Engineer: How does a nanobody grip a helical surface where acidic side chains lie among arginines and exposed hydrophobic groups? That is the problem posed by this site on a VPS9 domain-containing protein from Parabasalia.

The target sequence is: MEALQQLIRQKPELKPYFQEKVYPVLTNALEALLNEIEFRRLRVEDGEELPEIQPILFLAQYLMRNNPGPED

The starting nanobody is: QVQLQESGGGLVQAGGSLTLSCAVSGLTLRRSIMGWFRQAPGKEREFVAAITWRLGRTYYTDSVKGRFTISRDNAKNTVFLQMNSLKPEDTAVYYCAAGELTPFITTRPPENYAYWGQGTQVTVSS

Here is the predicted structure of the unmutated complex.
């Protein structure tokens, strides 16, 4: 967080970009992760064998699927 | 046959309180997300609040945080929305919705909810 705050101080035009384009996607990604943890718990309770969740991989996959930029 | 039946709407003065209920039948809620949405005249339907059934995690739109509380009663298959400190801006038709937990699901998009109630009118007078 300190490195991001330092970058914003150097380039204050980045603050609206992070607030409008980055933080909402990150917030949604964390929500989806928490929902995934609940979903996996339910599946284990129902008798499924699941590999351990990989939270960072999950978040990366979410962000790639939901990138709001001009990327592909 | 899945049915969502809202109740508890009505007319209330600003600053007042209402509790909405949504009785769910024909659906096993264990793997569900439940949501409340609202639609004011001339506006798009907007997300209000959601709850995951098994663990009870809650989500709220910013304008209702601290004033509204979503909850559920497992024994009654019922979702509630406690609305306090009501404002004229809260006037809308309120809809109960149900969706299924699936990979990458989030609670705010209405397209993530497969089942919808008919709605109940909430009117807040100034």
């Amino acid at each position: 967080m300190e490195a991001l705050q330092q970058l914003i101080r150097q380039k204050p035009e980045l603050k609206p970009y992070f607030q409008e384009k980055v933080y909402p996607v990150l917030t949604n990604a964390l929500e989806a992760l928490l929902n995934e943890i609940e979903f996996r718990r339910l599946r284990v309770e129902d008798g499924e064998e699941l590999p351990e969740i990989q939270p960072i991989l999950f978040l990366a996959q979410y962000l790639m699927r939901n990138n709001p930029g001009p990327e592909d | 046959q899945v049915q969502l039946q809202e109740s508890g709407g009505g007319l209330v003065q600003a600053g007042g309180s209402l509790t909405l209920s949504c009785a769910v039948s024909g659906l096993t809620l264990r793997r569900s997300i439940m949501g409340w949405f609202r639609q004011a005249p001339g506006k798009e339907r907007e997300f209000v609040a959601a709850i995951t059934w098994r663990l009870g995690r809650t989500y709220y739109t910013d304008s209702v945080k601290g004033r509204f509380t979503i909850s559920r009663d497992n024994a009654k298959n019922t979702v509630f929305l406690q609305m306090n400190s009501l404002k004229p801006e809260d006037t809308a038709v309120y809809y109960c919705a149900a969706g299924e937990l699936t990979p990458f699901i989030t609670t705010r998009p209405p397209e993530n909810y497969a089942y919808w109630g008919q709605g109940t009118q909430v009117t807040v007078s100034s």

Analyst: All structures and binding effects here are computed predictions, not experimental measurements. Numbering runs sequentially along each chain, without an antibody scheme.

Engineer: Each round alters the incumbent, the best binder so far. What does T106I in CDR3 do?

Analyst: It is predicted to be helpful and is carried forward. Like threonine, isoleucine rests against the target's Asn28, Glu31, Ala32 and Tyr62. With the same neighbours, the gain plausibly comes from a more hydrophobic fit beside the alanine and the aromatic ring.

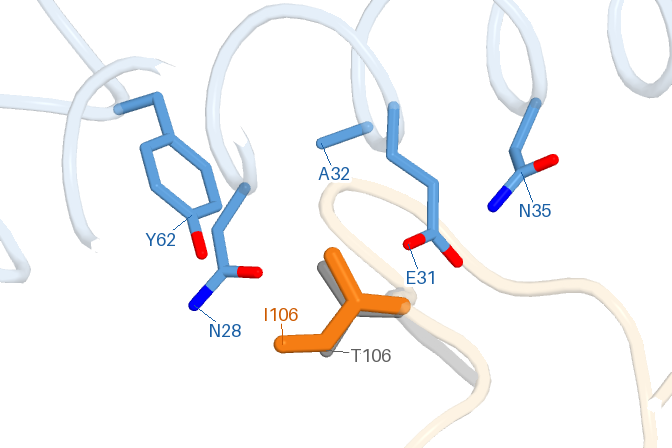
T106I, with the old side chain gray, the new one orange, and target Asn28, Glu31, Ala32, Asn35 and Tyr62 blue. Only one of the repeated predictions is pictured each time, with dashes for its possible hydrogen bonds; a bond that most other predictions lack is treated as absent in the text.

Engineer: What about R57F in CDR2 with F104V in CDR3?

Analyst: The pair scores far below the incumbent. Binder Arg57 lies against target Leu34, and binder Phe104 against target Phe58, Gln61, Tyr62 and Arg65. The variant cannot be placed reliably. Valine may be too small for that patch, but the swaps are not separated here.

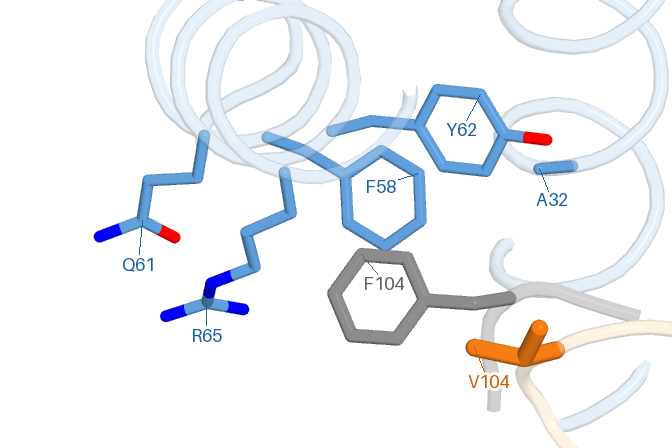
F104V beside target Phe58, Gln61, Tyr62 and Arg65.

Engineer: And I106H?

Analyst: That is expected to be a much weaker binder, so isoleucine stays. No dependable binding arrangement emerges. A polar ring may fit poorly where isoleucine meets target Ala32 and Tyr62.

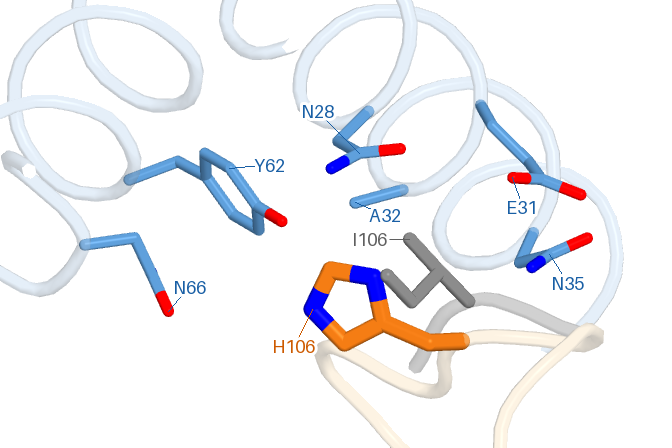
I106H among target Asn28, Glu31, Ala32 and Tyr62.

Engineer: How does R54H in CDR2 fare?

Analyst: It is predicted to be harmless, with no gain, and is not kept. Histidine gives up arginine's salt bridge to target Glu45, but retains the backbone hydrogen bond to Glu38 and the contact with Leu42. Added packing against target Glu38 may offset the lost charge pair.

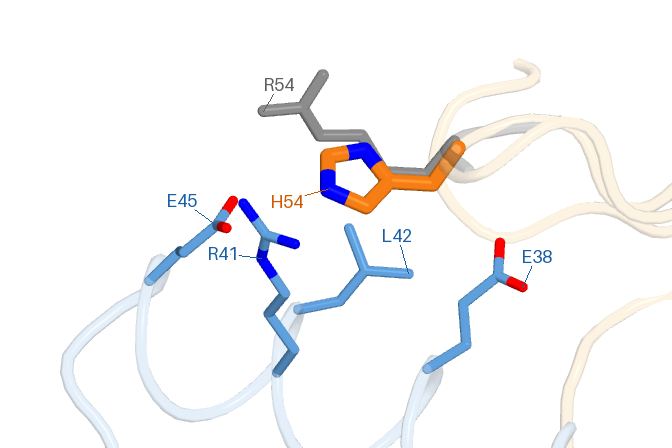
R54H near target Glu38, Arg41, Leu42 and Glu45.

Engineer: What happens with L101W in CDR3?

Analyst: It scores far below the incumbent. Leucine sits against target Glu38 and Phe39, while tryptophan leaves no credible docked structure. The indole is probably too bulky to lie against this stretch of helix.

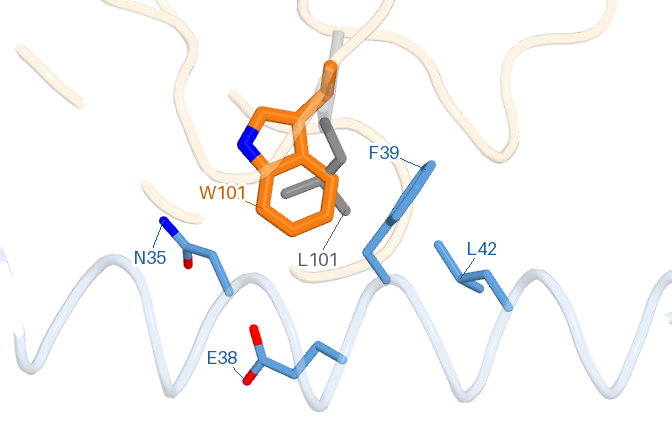
L101W beside target Asn35, Glu38, Phe39 and Leu42.

Engineer: Suppose those positions take R54Y and L101M.

Analyst: This is expected to be a stronger binder and becomes the incumbent. Binder Tyr54 spreads across target Glu38, Arg41, Leu42 and Glu45, with a hydrogen bond to Glu45 replacing the salt bridge. Binder Met101 touches target Asn35 and Phe39. Elsewhere, binder Arg31 gains a salt bridge to target Glu48 and binder Arg57 settles against target Asn35 and Glu38, though binder Pro103 loosens from target Phe39. Broader packing may explain the gain, but neither swap can claim it alone.

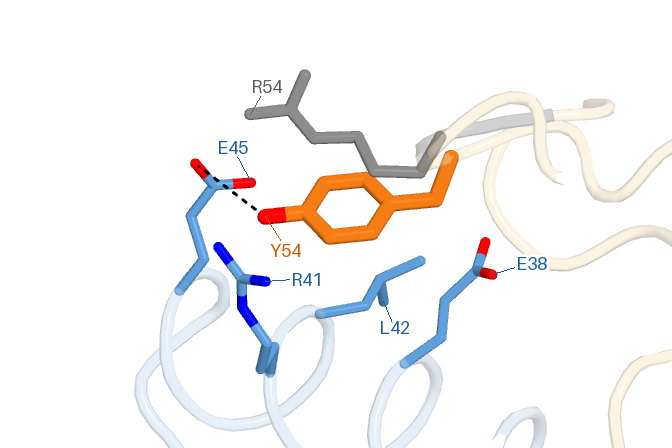
R54Y with target Glu38, Arg41, Leu42 and Glu45.

Engineer: What does T52H do in CDR2?

Analyst: It is predicted to be harmful, and threonine stays. Both residues hydrogen-bond to target Glu38, and histidine also bonds to Asn35. However, binder Tyr54 loses its packing against target Glu38 and Arg41, and binder Leu55 loses its backbone bond to Glu38. The larger ring seems to displace its neighbours.

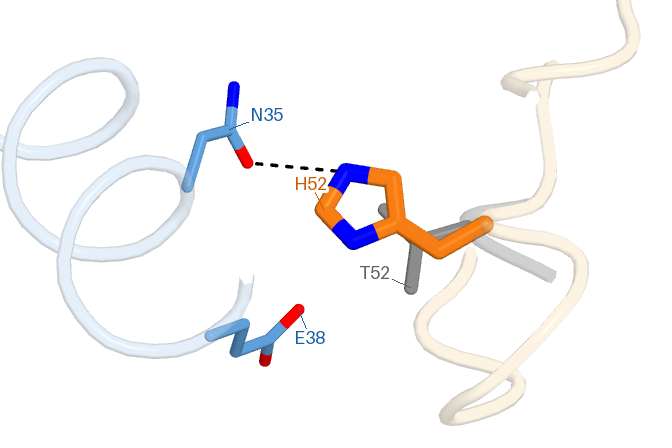
T52H next to target Asn35 and Glu38.

Engineer: How about L55N, P103A and I105V in one round?

Analyst: Together they score far below the incumbent. Binder Asn55 hydrogen-bonds to target Glu38 but lacks leucine's packing and backbone bond. Binder Val105 keeps the backbone bond to target Asn35 but loses the packing, while Ala103, like proline, only grazes the target. Binder Thr52 and Tyr54 also let go of target Glu38, so a general loosening there may be the cost.

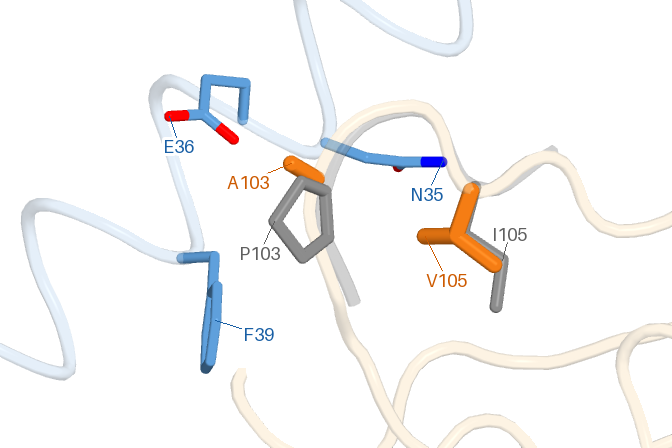
I105V and P103A with target Asn35, Glu36 and Phe39.

Engineer: And Y59Q with F104W?

Analyst: They score about level with the incumbent, which stays. Binder Gln59 still touches target Glu31 but lacks tyrosine's hydrogen bond to Asn35. Binder Trp104 covers the same target residues as phenylalanine, suggesting that this patch has room for a larger aromatic ring.

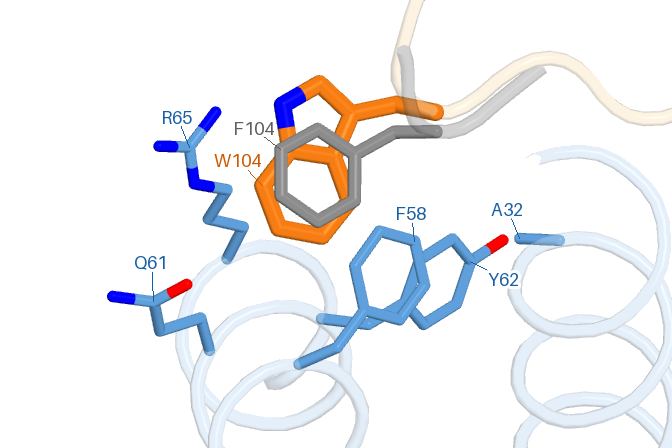
F104W beside target Phe58, Gln61, Tyr62 and Arg65.

Engineer: What comes of R31E in CDR1 together with Y54E?

Analyst: The result is expected to be a much weaker binder and is dropped. Binder Arg31 forms salt bridges with target Asp46 and Glu48. Glutamate pairs with target Arg43 instead, but sits near the like charge of Asp46. Of tyrosine's contacts, binder Glu54 keeps only target Leu42. Charge repulsion and reduced packing could both contribute.

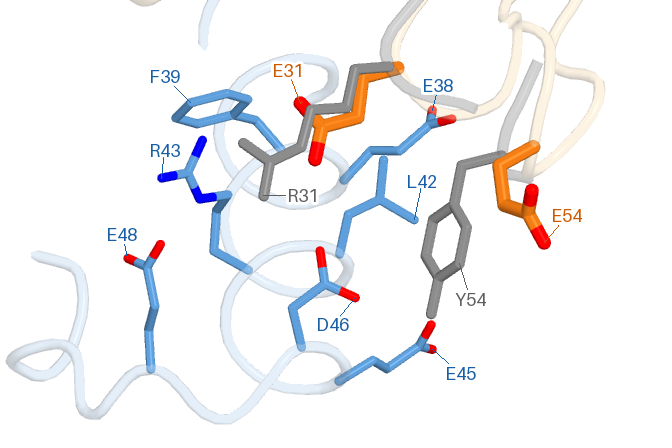
R31E and Y54E among target Leu42, Arg43, Glu45, Asp46 and Glu48.

Engineer: What about W53I with Y54D?

Analyst: That pair scores below the incumbent. Binder position 53 only brushes target Glu38 either way. Binder Asp54 forms a salt bridge with target Arg41, but brings negative charge close to Glu38 and loses Glu45. Binder Arg31 and Arg57 also shed some packing. A new salt bridge from binder Arg108 to target Glu31 apparently cannot compensate.

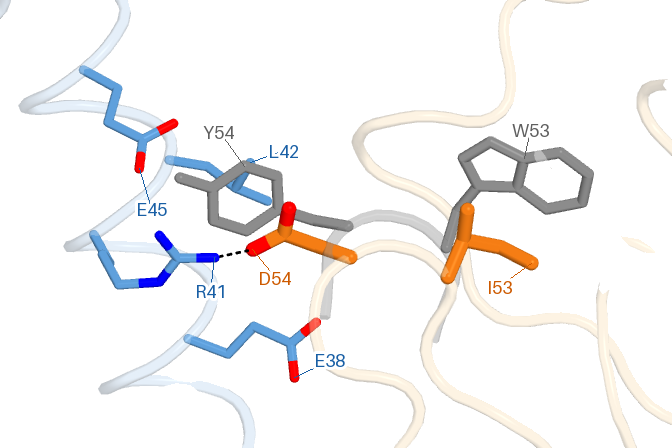
Y54D and W53I near target Glu38, Arg41, Leu42 and Glu45.

Engineer: How do Y59F, T102R and P103K fare?

Analyst: The combination is predicted to be helpful, and all three are carried forward. Binder Lys103 reaches target Phe58, where proline hardly met the target at all. Binder Phe59 stays against target Glu31 without the bond to Asn35, and binder Arg102 only skims target Glu36 and Phe39. Binder Arg57 loses packing against target Glu38. The new contact or extra positive charge near an acidic surface may help, but no swap is isolated.

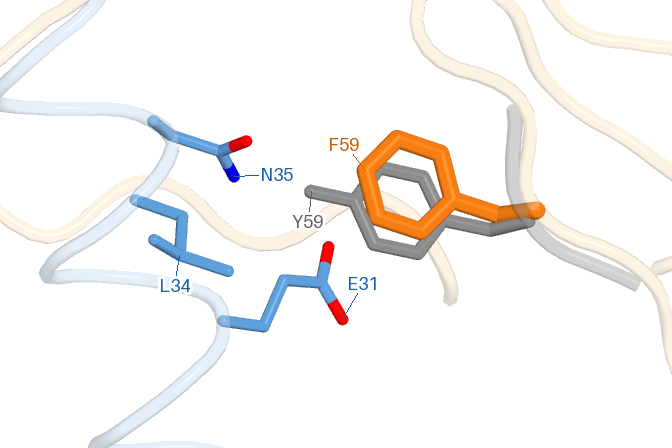
Y59F beside target Glu31, Leu34 and Asn35.

Engineer: What does F104V do by itself?

Analyst: It is expected to give a weaker binder, so phenylalanine stays. Valine loses target Phe58, Gln61, Tyr62 and Arg65, and merely grazes Asn35. Binder Met101 and Lys103 lose contacts too, while binder Arg102 and Ile105 gain some. The loop seems to resettle without replacing what the ring supplies.

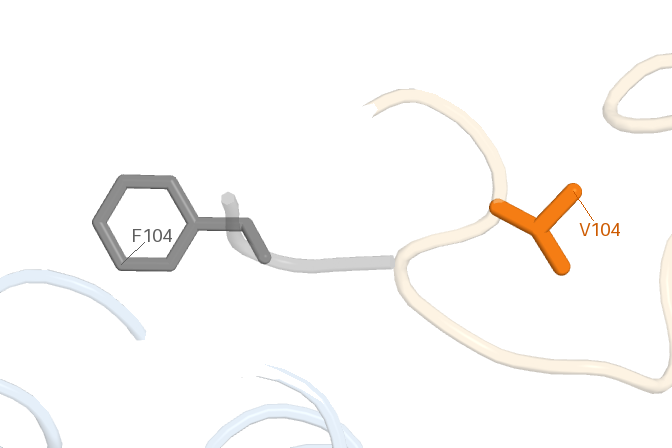
F104V, with the old binder laid onto the new pose and no target residue close enough to draw.

Engineer: And Y54W?

Analyst: It is predicted to be harmless but no improvement, so tyrosine remains. Tryptophan covers the same target residues without the hydrogen bond to Glu45, and binder Arg30 loses its salt bridge to that glutamate. Ring packing may matter more here than the hydroxyl.

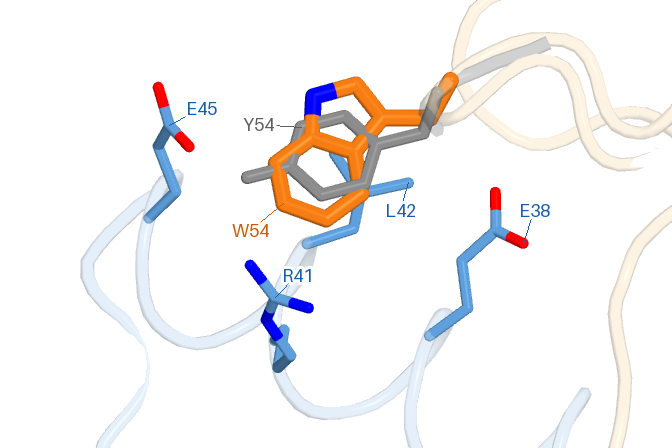
Y54W with target Glu38, Arg41, Leu42 and Glu45.

Engineer: What happens with R31I and T52S?

Analyst: They score far below the incumbent, with no trustworthy placement on the target. Isoleucine cannot form arginine's salt bridges to target Asp46 and Glu48. Serine keeps a hydroxyl but lacks the methyl group that may help threonine sit against target Glu38. Either loss could matter.

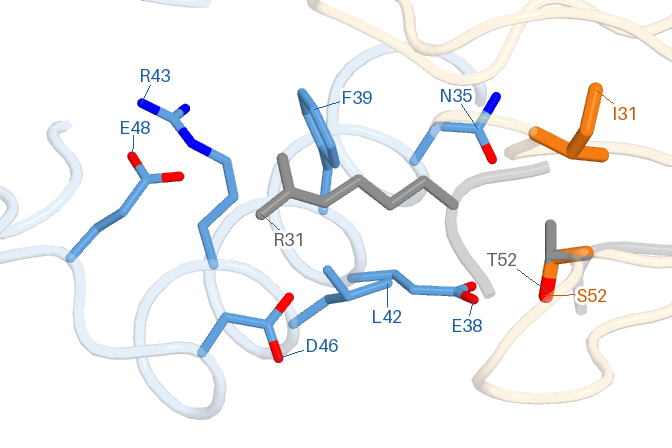
R31I and T52S laid onto the earlier design's pose, near target Glu38, Leu42, Asp46 and Glu48.

Engineer: Take R31P, W53S and R102N together.

Analyst: That set is predicted to be very harmful and is discarded. Its binding geometry is uncertain. Proline removes the charge facing target Asp46 and Glu48 and restricts the backbone. Binder Trp53 and Arg102 have little direct contact to lose, though they might support loop shape or overall charge.

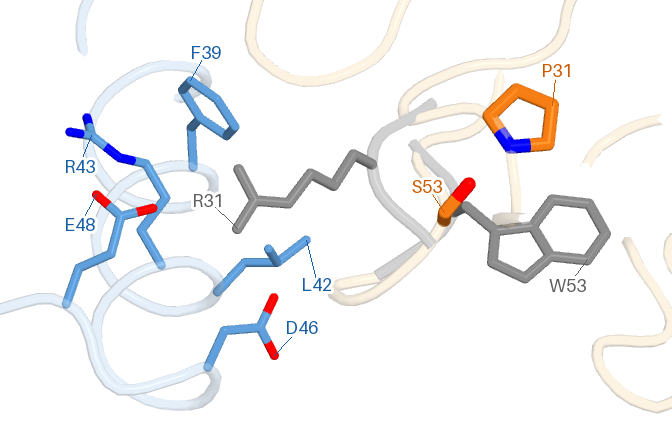
R31P and W53S laid onto the earlier design's pose, near target Leu42, Arg43, Asp46 and Glu48.

Engineer: How about R57E, R102A and I105L?

Analyst: This variant scores below the incumbent. Binder Arg57 hydrogen-bonds to target Asn35 and the Leu34 backbone, and pairs with Glu38. Glutamate loses those bonds. Binder Leu105 retains the backbone bond to target Asn35, and position 102 stays peripheral, so the charge reversal is the likeliest cause, though unproven.

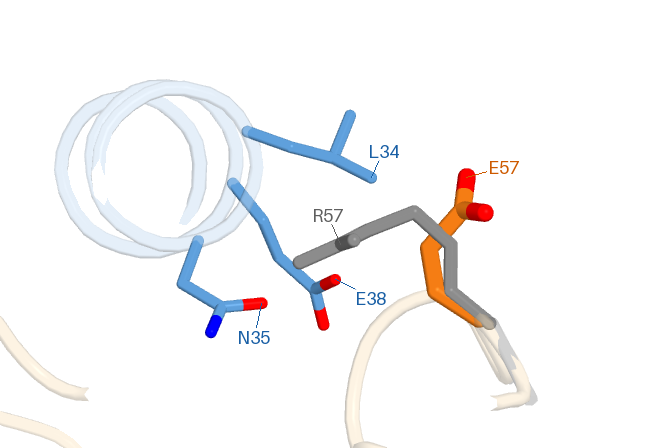
R57E beside target Leu34, Asn35 and Glu38.

Engineer: What of R31K, W53D and F104S?

Analyst: That is expected to be a far weaker binder, and it is not kept. No convincing complex is predicted. Lysine preserves the positive charge, but aspartate could bring an acid near target Glu38, and serine removes the ring facing target Phe58 and Tyr62. Their effects cannot be separated.

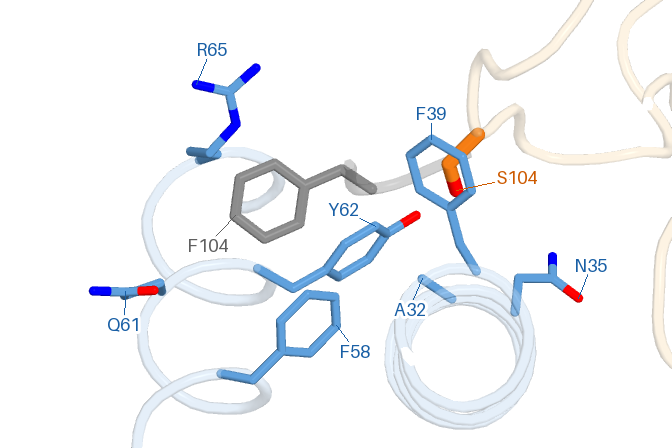
F104S laid onto the earlier design's pose, near target Phe58, Gln61, Tyr62 and Arg65.

Engineer: And K103H?

Analyst: It scores about the same, and lysine stays. Histidine keeps the contact with target Phe58 and adds a hydrogen bond to Glu36. The contacts do not explain why that bond brings no gain.

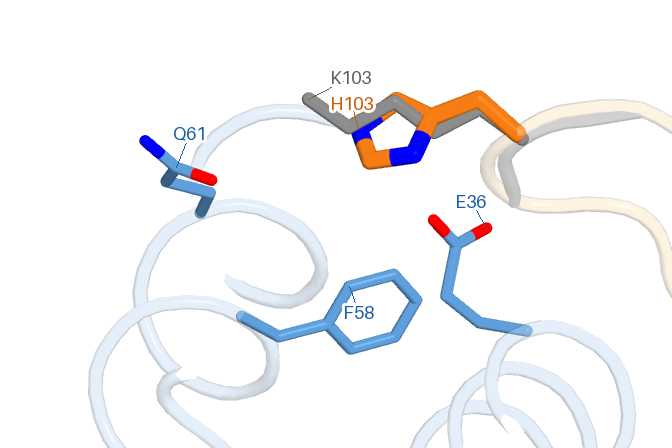
K103H near target Glu36, Phe58 and Gln61.

Engineer: Which design comes out best overall?

Analyst: The one carrying R54Y, Y59F, L101M, T102R, P103K and T106I. It is expected to be a much stronger binder than the start, with moderate confidence in its predicted interface.

Its sequence is: QVQLQESGGGLVQAGGSLTLSCAVSGLTLRRSIMGWFRQAPGKEREFVAAITWYLGRTFYTDSVKGRFTISRDNAKNTVFLQMNSLKPEDTAVYYCAAGEMRKFIITRPPENYAYWGQGTQVTVSS

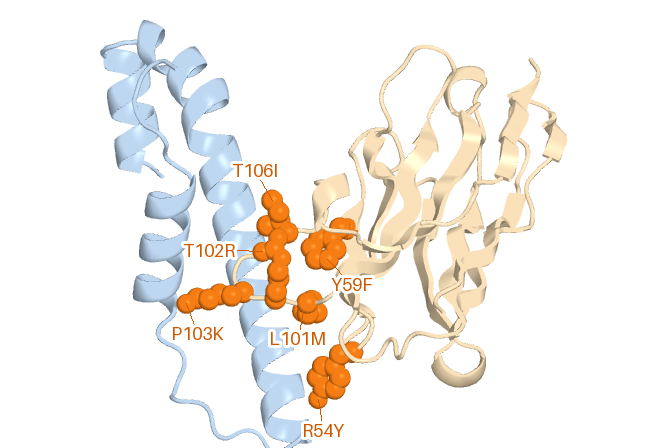
The whole final complex, with the target pale blue, the binder pale orange and side chains that differ from the start as orange spheres.

Engineer: So what does this target want from a binder?

Analyst: The predictions favor hydrophobic packing flanked by positive charge. In the binder's CDR3, that means an aromatic ring at 104 against target Phe58 and Tyr62, isoleucine at 106 beside target Ala32, and methionine or leucine at 101 against target Phe39. Binder Ile105 and Thr107 supply hydrogen bonds to target Asn35 and Glu31.

In CDR2, they favor a compact Thr52, Leu55 and Arg57 around target Glu38, with tyrosine or tryptophan at 54 lying along the helix. In CDR1, Arg30 and Arg31 meet the target's acidic Glu45, Asp46 and Glu48.

They disfavor histidine at binder positions 52 and 106, tryptophan at 101 and a small residue at 104. Acids at 31, 54 and 57 also look unfavorable, although that evidence comes only from combined swaps.